Target, a low molecular weight protein-tyrosine phosphatase from Methanolacinia: MRIVNENRSVLFICTHNSVRSFMAEYIGRSKYPDIVFRSAGIYPLEPDPAAGAVLKEEGIDTGDHRPSTIGSYSGDCFDLIVFMCPHAMRNAYSLPKSKEILLHEISVPAGGTGNLSGFRELRDSLKVFIDEIAETIRI

Starting design, a 74-residue minibinder: MSYRRLSDSEFYDLIYRQLESVVRVLPGDPEAAEKAFENLEEIAEKFAKKYGNQKLLEEIKKLIEEKIKEYLSQ

Co-folded model of the target and the binder:
């Protein structure tokens, strides 16, 4: 029987919580249900429909997502905070407690719902990244 | 690896910007400000412990003390 460390937690932060941090949260929740994944934006907006669509292609349900500010987590403690762009890092305030902070600079694909190819590439890149950080924080 | 740690200077900048935001944004909410200062000190302690830079931690603690004084002088 394998013992899983159920209280490890990650907060992804990008500017709008509509593409990068949104996708990272839900990919993480799908692949590593034993890790708590959350996301936030500096100026939260509704999810980009293309981001949701490429997650749905893999059976990932994002219907419970609500755009969130960093402040909504002020009482929490995370094992890891990941800034996904320098703009978010420069403009964040009221960070919750965290054991570690990382920068994973990644771009939003050009275009909207019509450019699913770029969003699939982003999804696949995020899978690799999520595997890397999950391996790190479980140790 | 697709991600990296913050450099010492990037980390110092992050803490500095967080502290400036506390002073500018929370002048009427001393409980929220106190919590923010405590969180930032803990973040700095974890960073310094993980990456072996006690000198950086002492610089950041001094910065936090200066910003608390600035906050209280408002």
């Amino acid at each position: 029987m394998r013992i899983v460390n159920e209280n490890r937690s990650v907060l992804f932060i990008c500017t709008h919580n509509s593409v990068r941090s949104f996708m990272a949260e839900y990919i993480g929740r799908s692949k590593y249900p034993d890790i708590v994944f959350r996301s936030a934006g500096i100026y939260p907006l509704e999810p980009d429909p293309a981001a949701g669509a490429v997650l749905k292609e893999e059976g990932i349900d994002t219907g419970d997502h609500r755009p969130s500010t960093i402040g909504s987590y002020s009482g929490d403690c995370f094992d890891l905070i990941v800034f996904m762009c320098p703009h978010a890092m420069r403009n964040a305030y009221s960070l919750p407690k965290s054991k570690e902070i990382l920068l994973h600079e990644i771009s939003v694909p050009a275009g909207g719902t019509g450019n699913l190819s770029g969003f699939r590439e982003l999804r696949d890149s995020l899978k690799v990244f999520i595997d890397e950080i999950a391996e790190t924080i479980r140790i | 690896m697709s991600y990296r740690r913050l450099s010492d200077s990037e980390f110092y900048d992050l803490i500095y910007r967080q502290l400036e935001s506390v002073v500018r944004v929370l002048p009427g909410d001393p409980e929220a400000a106190e919590k923010a200062f405590e969180n930032l000190e803990e973040i700095a302690e974890k960073f310094a412990k993980k990456y072996g830079n006690q000198k950086l931690l002492e610089e950041i603690k001094k910065l936090i003390e200066e910003k608390i004084k600035e906050y209280l002088s408002q």

The site combines the target's strand around E100–H104, the loop A92–K99 and nearby helices. The binder's N-terminal loop lies along the strand, its first helix meets target Y93 and L95, and its second faces target K97 and E100. Nothing here is measured: structures and binding effects alike are computed predictions. Each trial alters the incumbent, the best design so far.

## Trial 1

Assess whether K35Q damages binding to the target.

Prediction: It doesn't; binding improves greatly. In the binder's second helix, K35 sits near the like charge of target K97. Neutral glutamine only grazes target S74 and K97, so relief of repulsion is the likely benefit. Binder N39 also gains a hydrogen bond to target S74's backbone. K35Q enters the incumbent.

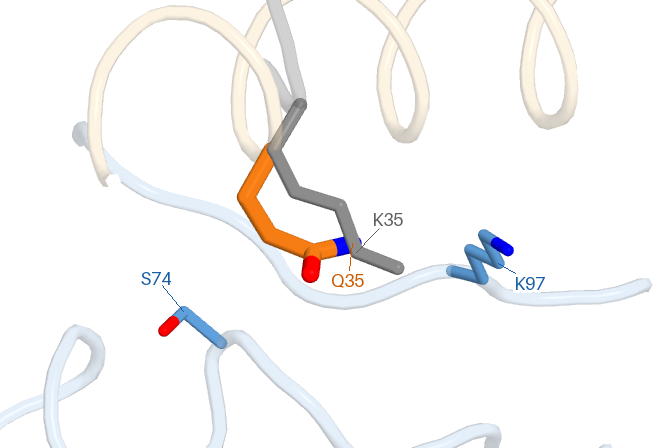
K35Q beside target S74 and K97, with the old side chain gray, the new one orange and target residues blue. Throughout, dashed lines are the polar contacts of just the one model drawn; the description keeps to bonds found in a majority of the models.

## Trial 2

Does N39V improve binding?

Prediction: No, it makes binding worse. Binder N39, in the second helix, hydrogen-bonds to the backbone of target S74 and L95 and rests against P96 and K97. Valine keeps only the K97 contact, probably suffering for lack of an amide. N39 stays.

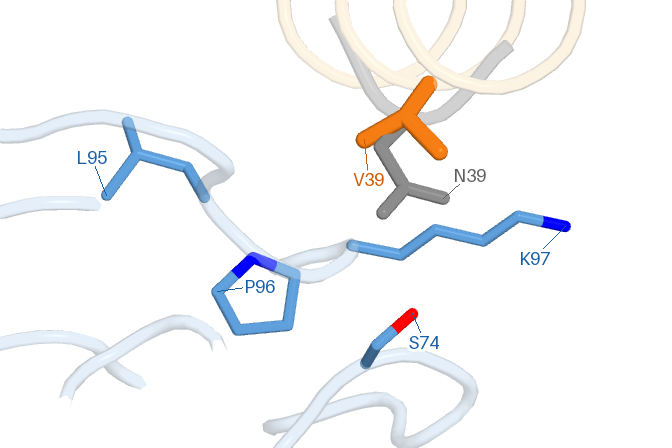
N39V with target S74, L95, P96 and K97.

## Trial 3

What's the likely effect of Q18M?

Prediction: Likely a large loss in binding. From the binder's first helix, Q18 hydrogen-bonds to the backbone of target A92, S94 and L95. Methionine lies against the same loop without those bonds, suggesting that packing cannot replace them. Q18 stays.

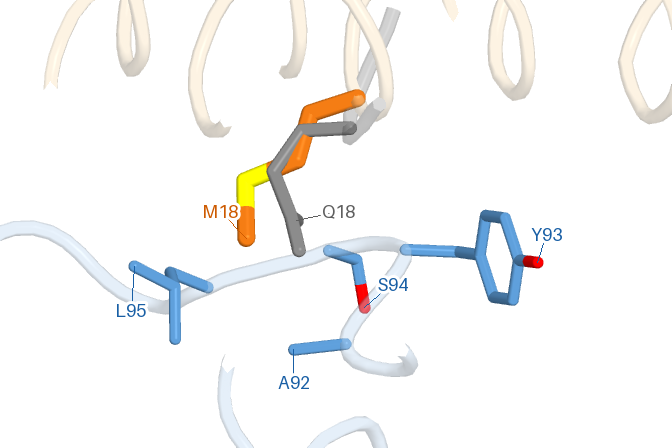
Q18M with target A92, Y93, S94 and L95.

## Trial 4

Do Q18S and N39S together damage binding?

Prediction: They do; binding suffers badly. Binder S18 scarcely reaches the target loop, and S39 retains only contact with target K97. Serine is polar but apparently too short to make the amides' backbone bonds. The swaps' shares cannot be separated, and both are dropped.

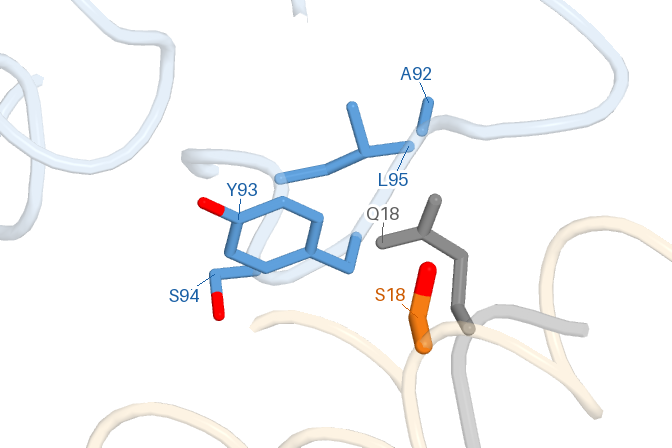
Q18S with target A92, Y93, S94 and L95.

## Trial 5

Does R4V improve binding?

Prediction: No, binding worsens. In the binder's N-terminal loop, R4 pairs backbone to backbone with target L103. Valine loses that hydrogen bond, and binder Y3 loses contact with target H104 and F129. The swap may unseat the loop, and R4 stays.

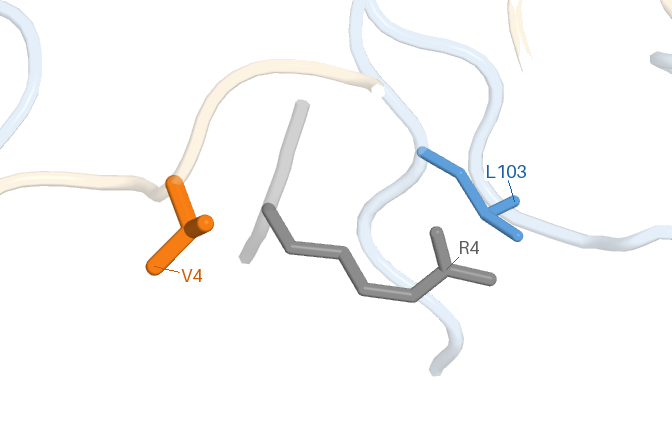
R4V with target L103.

## Trial 6

What's the likely effect of E42M?

Prediction: Likely a gain in binding. Binder E42, in the second helix, forms a salt bridge with target K97. Methionine gives that up and lies against K97 and S98. Exposed salt bridges often contribute little, so an uncharged residue may suit this spot better. E42M joins the incumbent.

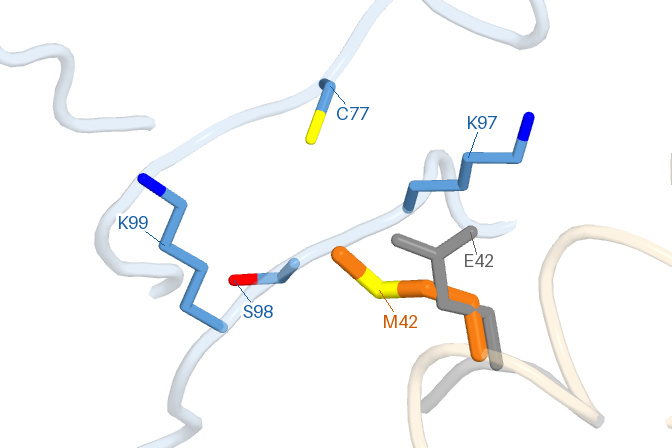
E42M with target C77, K97, S98 and K99.

## Trial 7

Assess whether M42S damages binding.

Prediction: It doesn't; binding is stable. Serine keeps contact with target K97 but loses S98, while binder E38 gains a salt bridge to K97. That bridge may compensate, or methionine's bulk may matter little. The incumbent keeps M42.

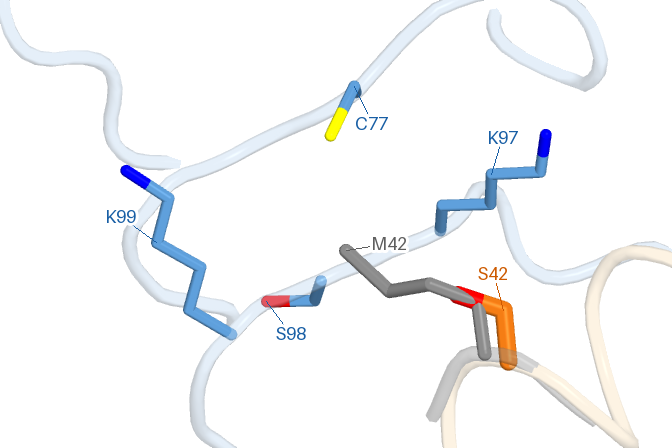
M42S with target C77, K97, S98 and K99.

## Trial 8

Does M1S improve binding?

Prediction: No, it's roughly neutral. The binder's first residue has no consistent target contact as methionine and only brushes target E132 as serine, so little seems at stake. M1 stays.

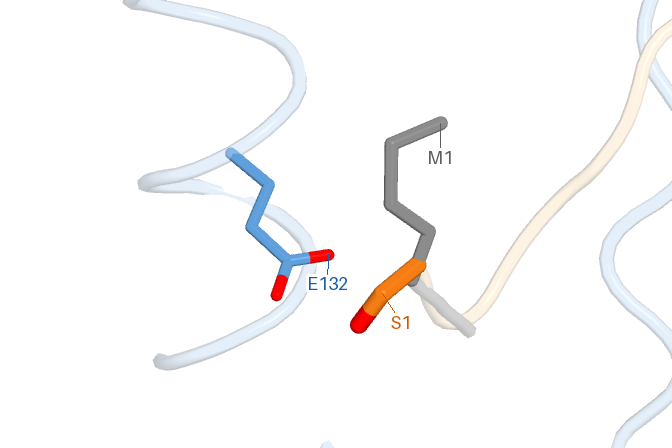
M1S with target E132.

## Trial 9

What's the likely effect of R5N with R17V?

Prediction: Likely a large loss in binding. In the incumbent, loop residue R5 skims target I101 and L102, while R17 in the first helix rests on target R90. The variant cannot be placed reliably, so contacts explain nothing and neither swap can be singled out. Both are dropped.

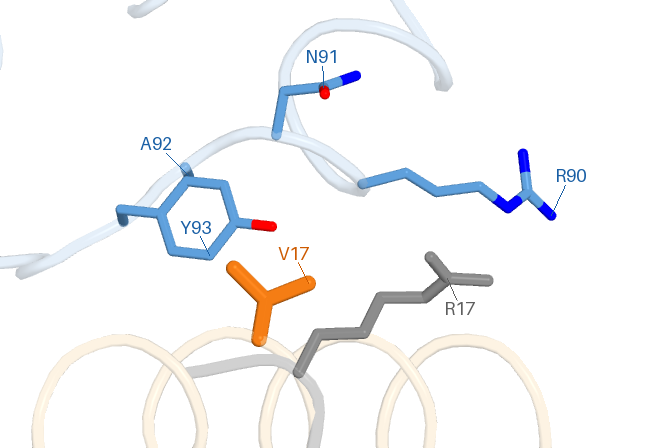
R17V with target R90, N91, A92 and Y93.

## Trial 10

Do R4Y and K46Q together damage binding?

Prediction: They do; binding suffers. Binder Y4 preserves the backbone bond to target L103, and Q46, in the second helix, still touches target K99. Farther away, binder Q18 loses its contact with target Y93 and its bond to S94. The swapped residues' own contacts don't explain the loss, and neither is kept.

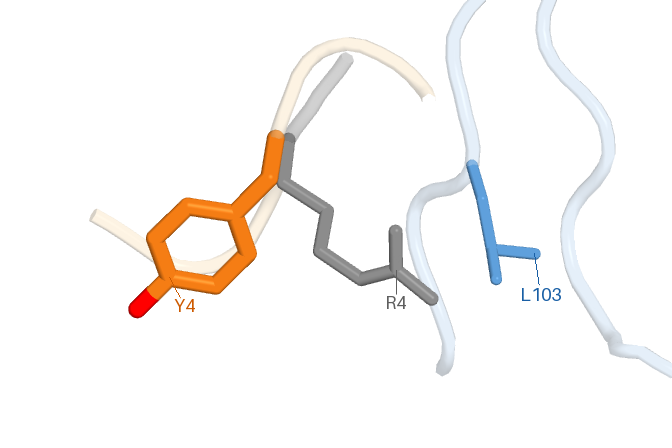
R4Y with target L103.

## Trial 11

Does E38Q with K50I improve binding?

Prediction: No, it makes binding worse. Both sit in the binder's second helix. Position 38 loses a marginal contact with target K97, while I50 still touches target E100 but cannot form lysine's salt bridge. That lost bridge is a plausible cause, though the pair doesn't isolate it. Both are dropped.

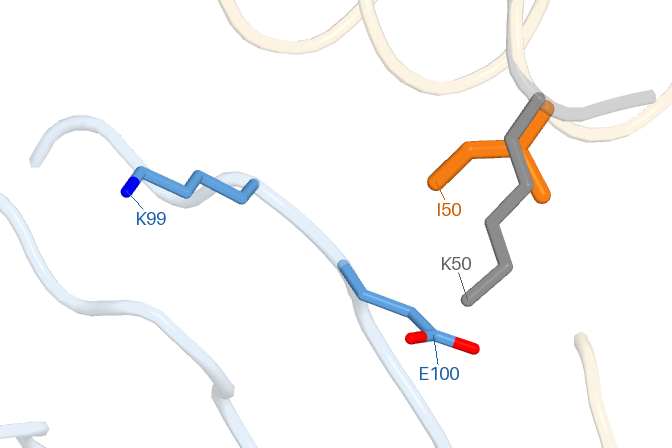
K50I with target K99 and E100.

## Trial 12

What's the likely effect of N39D with K50E?

Prediction: Likely a large loss in binding. Binder D39 gains a salt bridge to target K97 but loses the backbone bonds to S74 and L95, since a charged carboxylate cannot donate them. Binder E50 turns attraction to target E100 into repulsion. Either could be costly, and neither is kept.

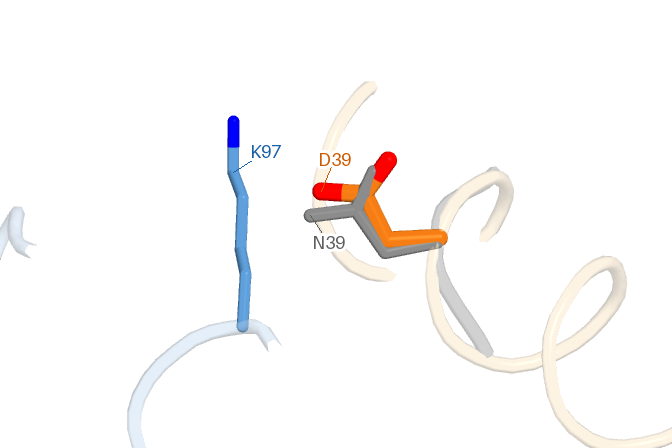
N39D with target K97, the old binder overlaid on the new pose.

## Trial 13

Assess whether L6M with N39F damages binding.

Prediction: It does; binding suffers badly. In the binder's loop, M6 keeps target M89 but trades I101 for L102 and L103. Binder F39 exchanges its backbone bonds for packing against target C77, K97 and S98. The pose shifts, and binder R4 loses its bond to L103. The bulky ring may force the move, but the swaps are confounded. Both are dropped.

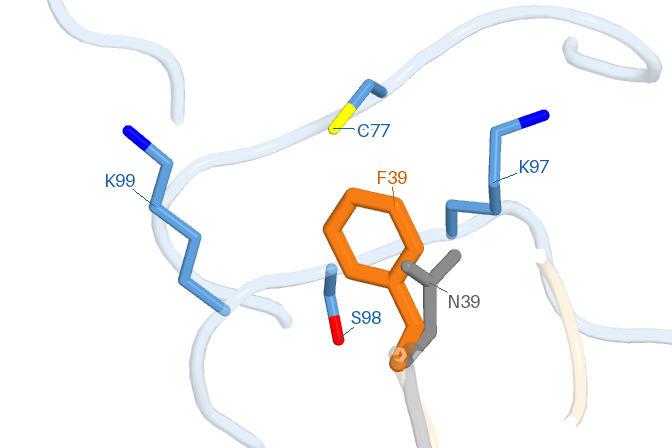
N39F with target C77, K97, S98 and K99, the old binder overlaid on the new pose.

## Trial 14

Does Q18W improve binding?

Prediction: No, it makes binding far worse. No reliable pose emerges, so the new contacts are unknown. Tryptophan is plausibly too bulky to sit where glutamine's amide meets the target's A92–L95 backbone. Q18 stays.

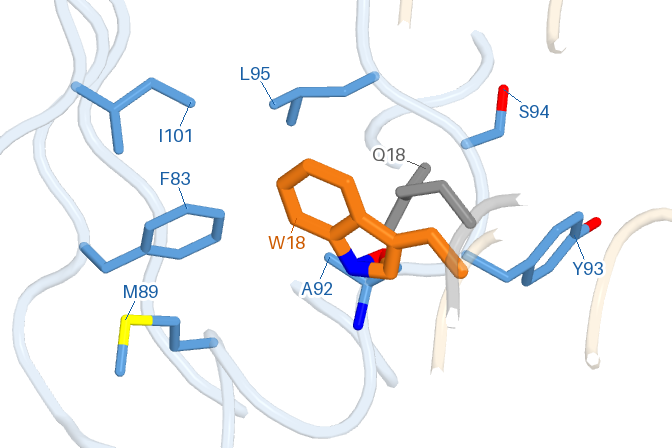
Q18W with target F83, M89, A92–L95 and I101.

## Trial 15

What's the likely effect of K50Q?

Prediction: Likely a large loss in binding. Glutamine forfeits the salt bridge and hardly touches target E100. Along the same helix, binder N39 loses its bond to target S74. This single swap suggests that K50's positive charge helps anchor the helix. K50 stays.

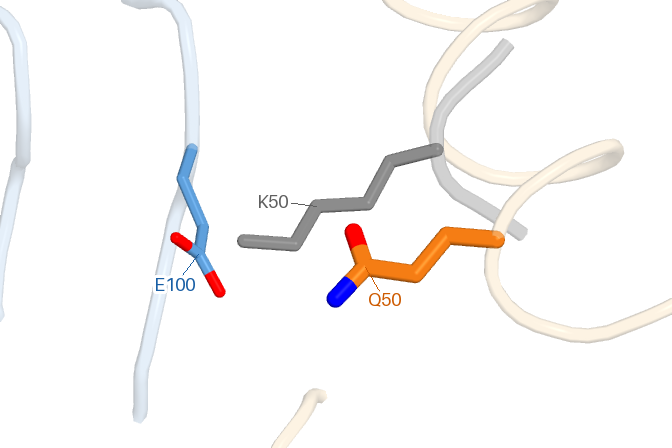
K50Q with target E100.

## Trial 16

Do S2R and Q18N together damage binding?

Prediction: They don't; binding improves. In the binder's loop, R2 loses serine's hydrogen bond to target H104 and only brushes L103–E105. Binder N18, a shorter amide, loses the L95 bond but keeps those to target A92 and S94, along with packing against Y93 and L95. Elsewhere, binder L6 gains contact with target L102, E10 meets M89, and R17 bonds to R90's backbone. The helix may sit more snugly, but neither swap can take sole credit. Both are kept.

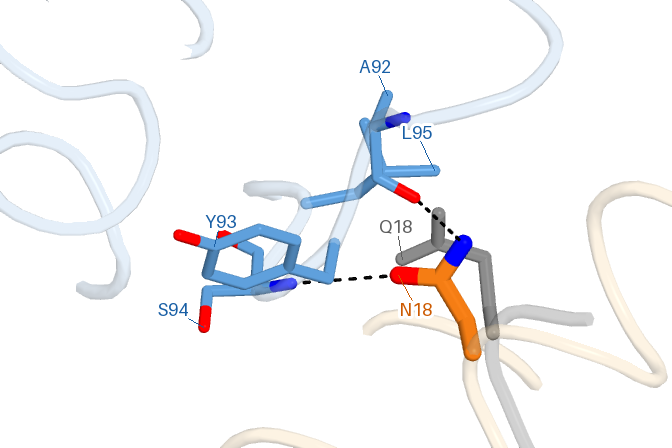
Q18N with target A92, Y93, S94 and L95.

## The resulting design

The best design carries S2R, Q18N, K35Q and E42M, and is predicted to bind far better than the start, with a confidently modelled interface.

Final sequence: MRYRRLSDSEFYDLIYRNLESVVRVLPGDPEAAEQAFENLEMIAEKFAKKYGNQKLLEEIKKLIEEKIKEYLSQ

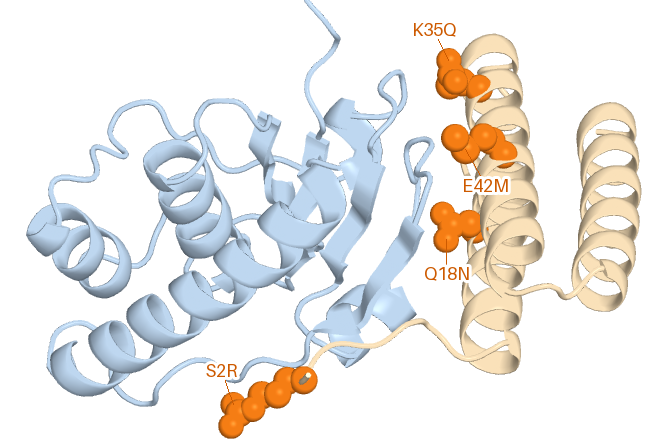
The final complex, with the target pale blue, the binder pale orange and side chains that differ from the start as orange spheres.

## What this target wants

The predictions favor amides that hydrogen-bond to the target's loop backbone: asparagine or glutamine at binder position 18, and asparagine at 39. They favor lysine at 50 opposite target E100, neutral glutamine at 35 near target K97, and an uncharged residue at 42, where methionine and serine fare alike.

The modelled interface also rests on binder R4's backbone pairing with target L103, and on hydrophobic packing by binder Y3, L6 and L14, though none of those three is tested alone.

The predictions argue against hydrophobic or very small replacements for the two backbone-bonding amides, valine at 4, lysine at 35 and removing the positive charge at 50.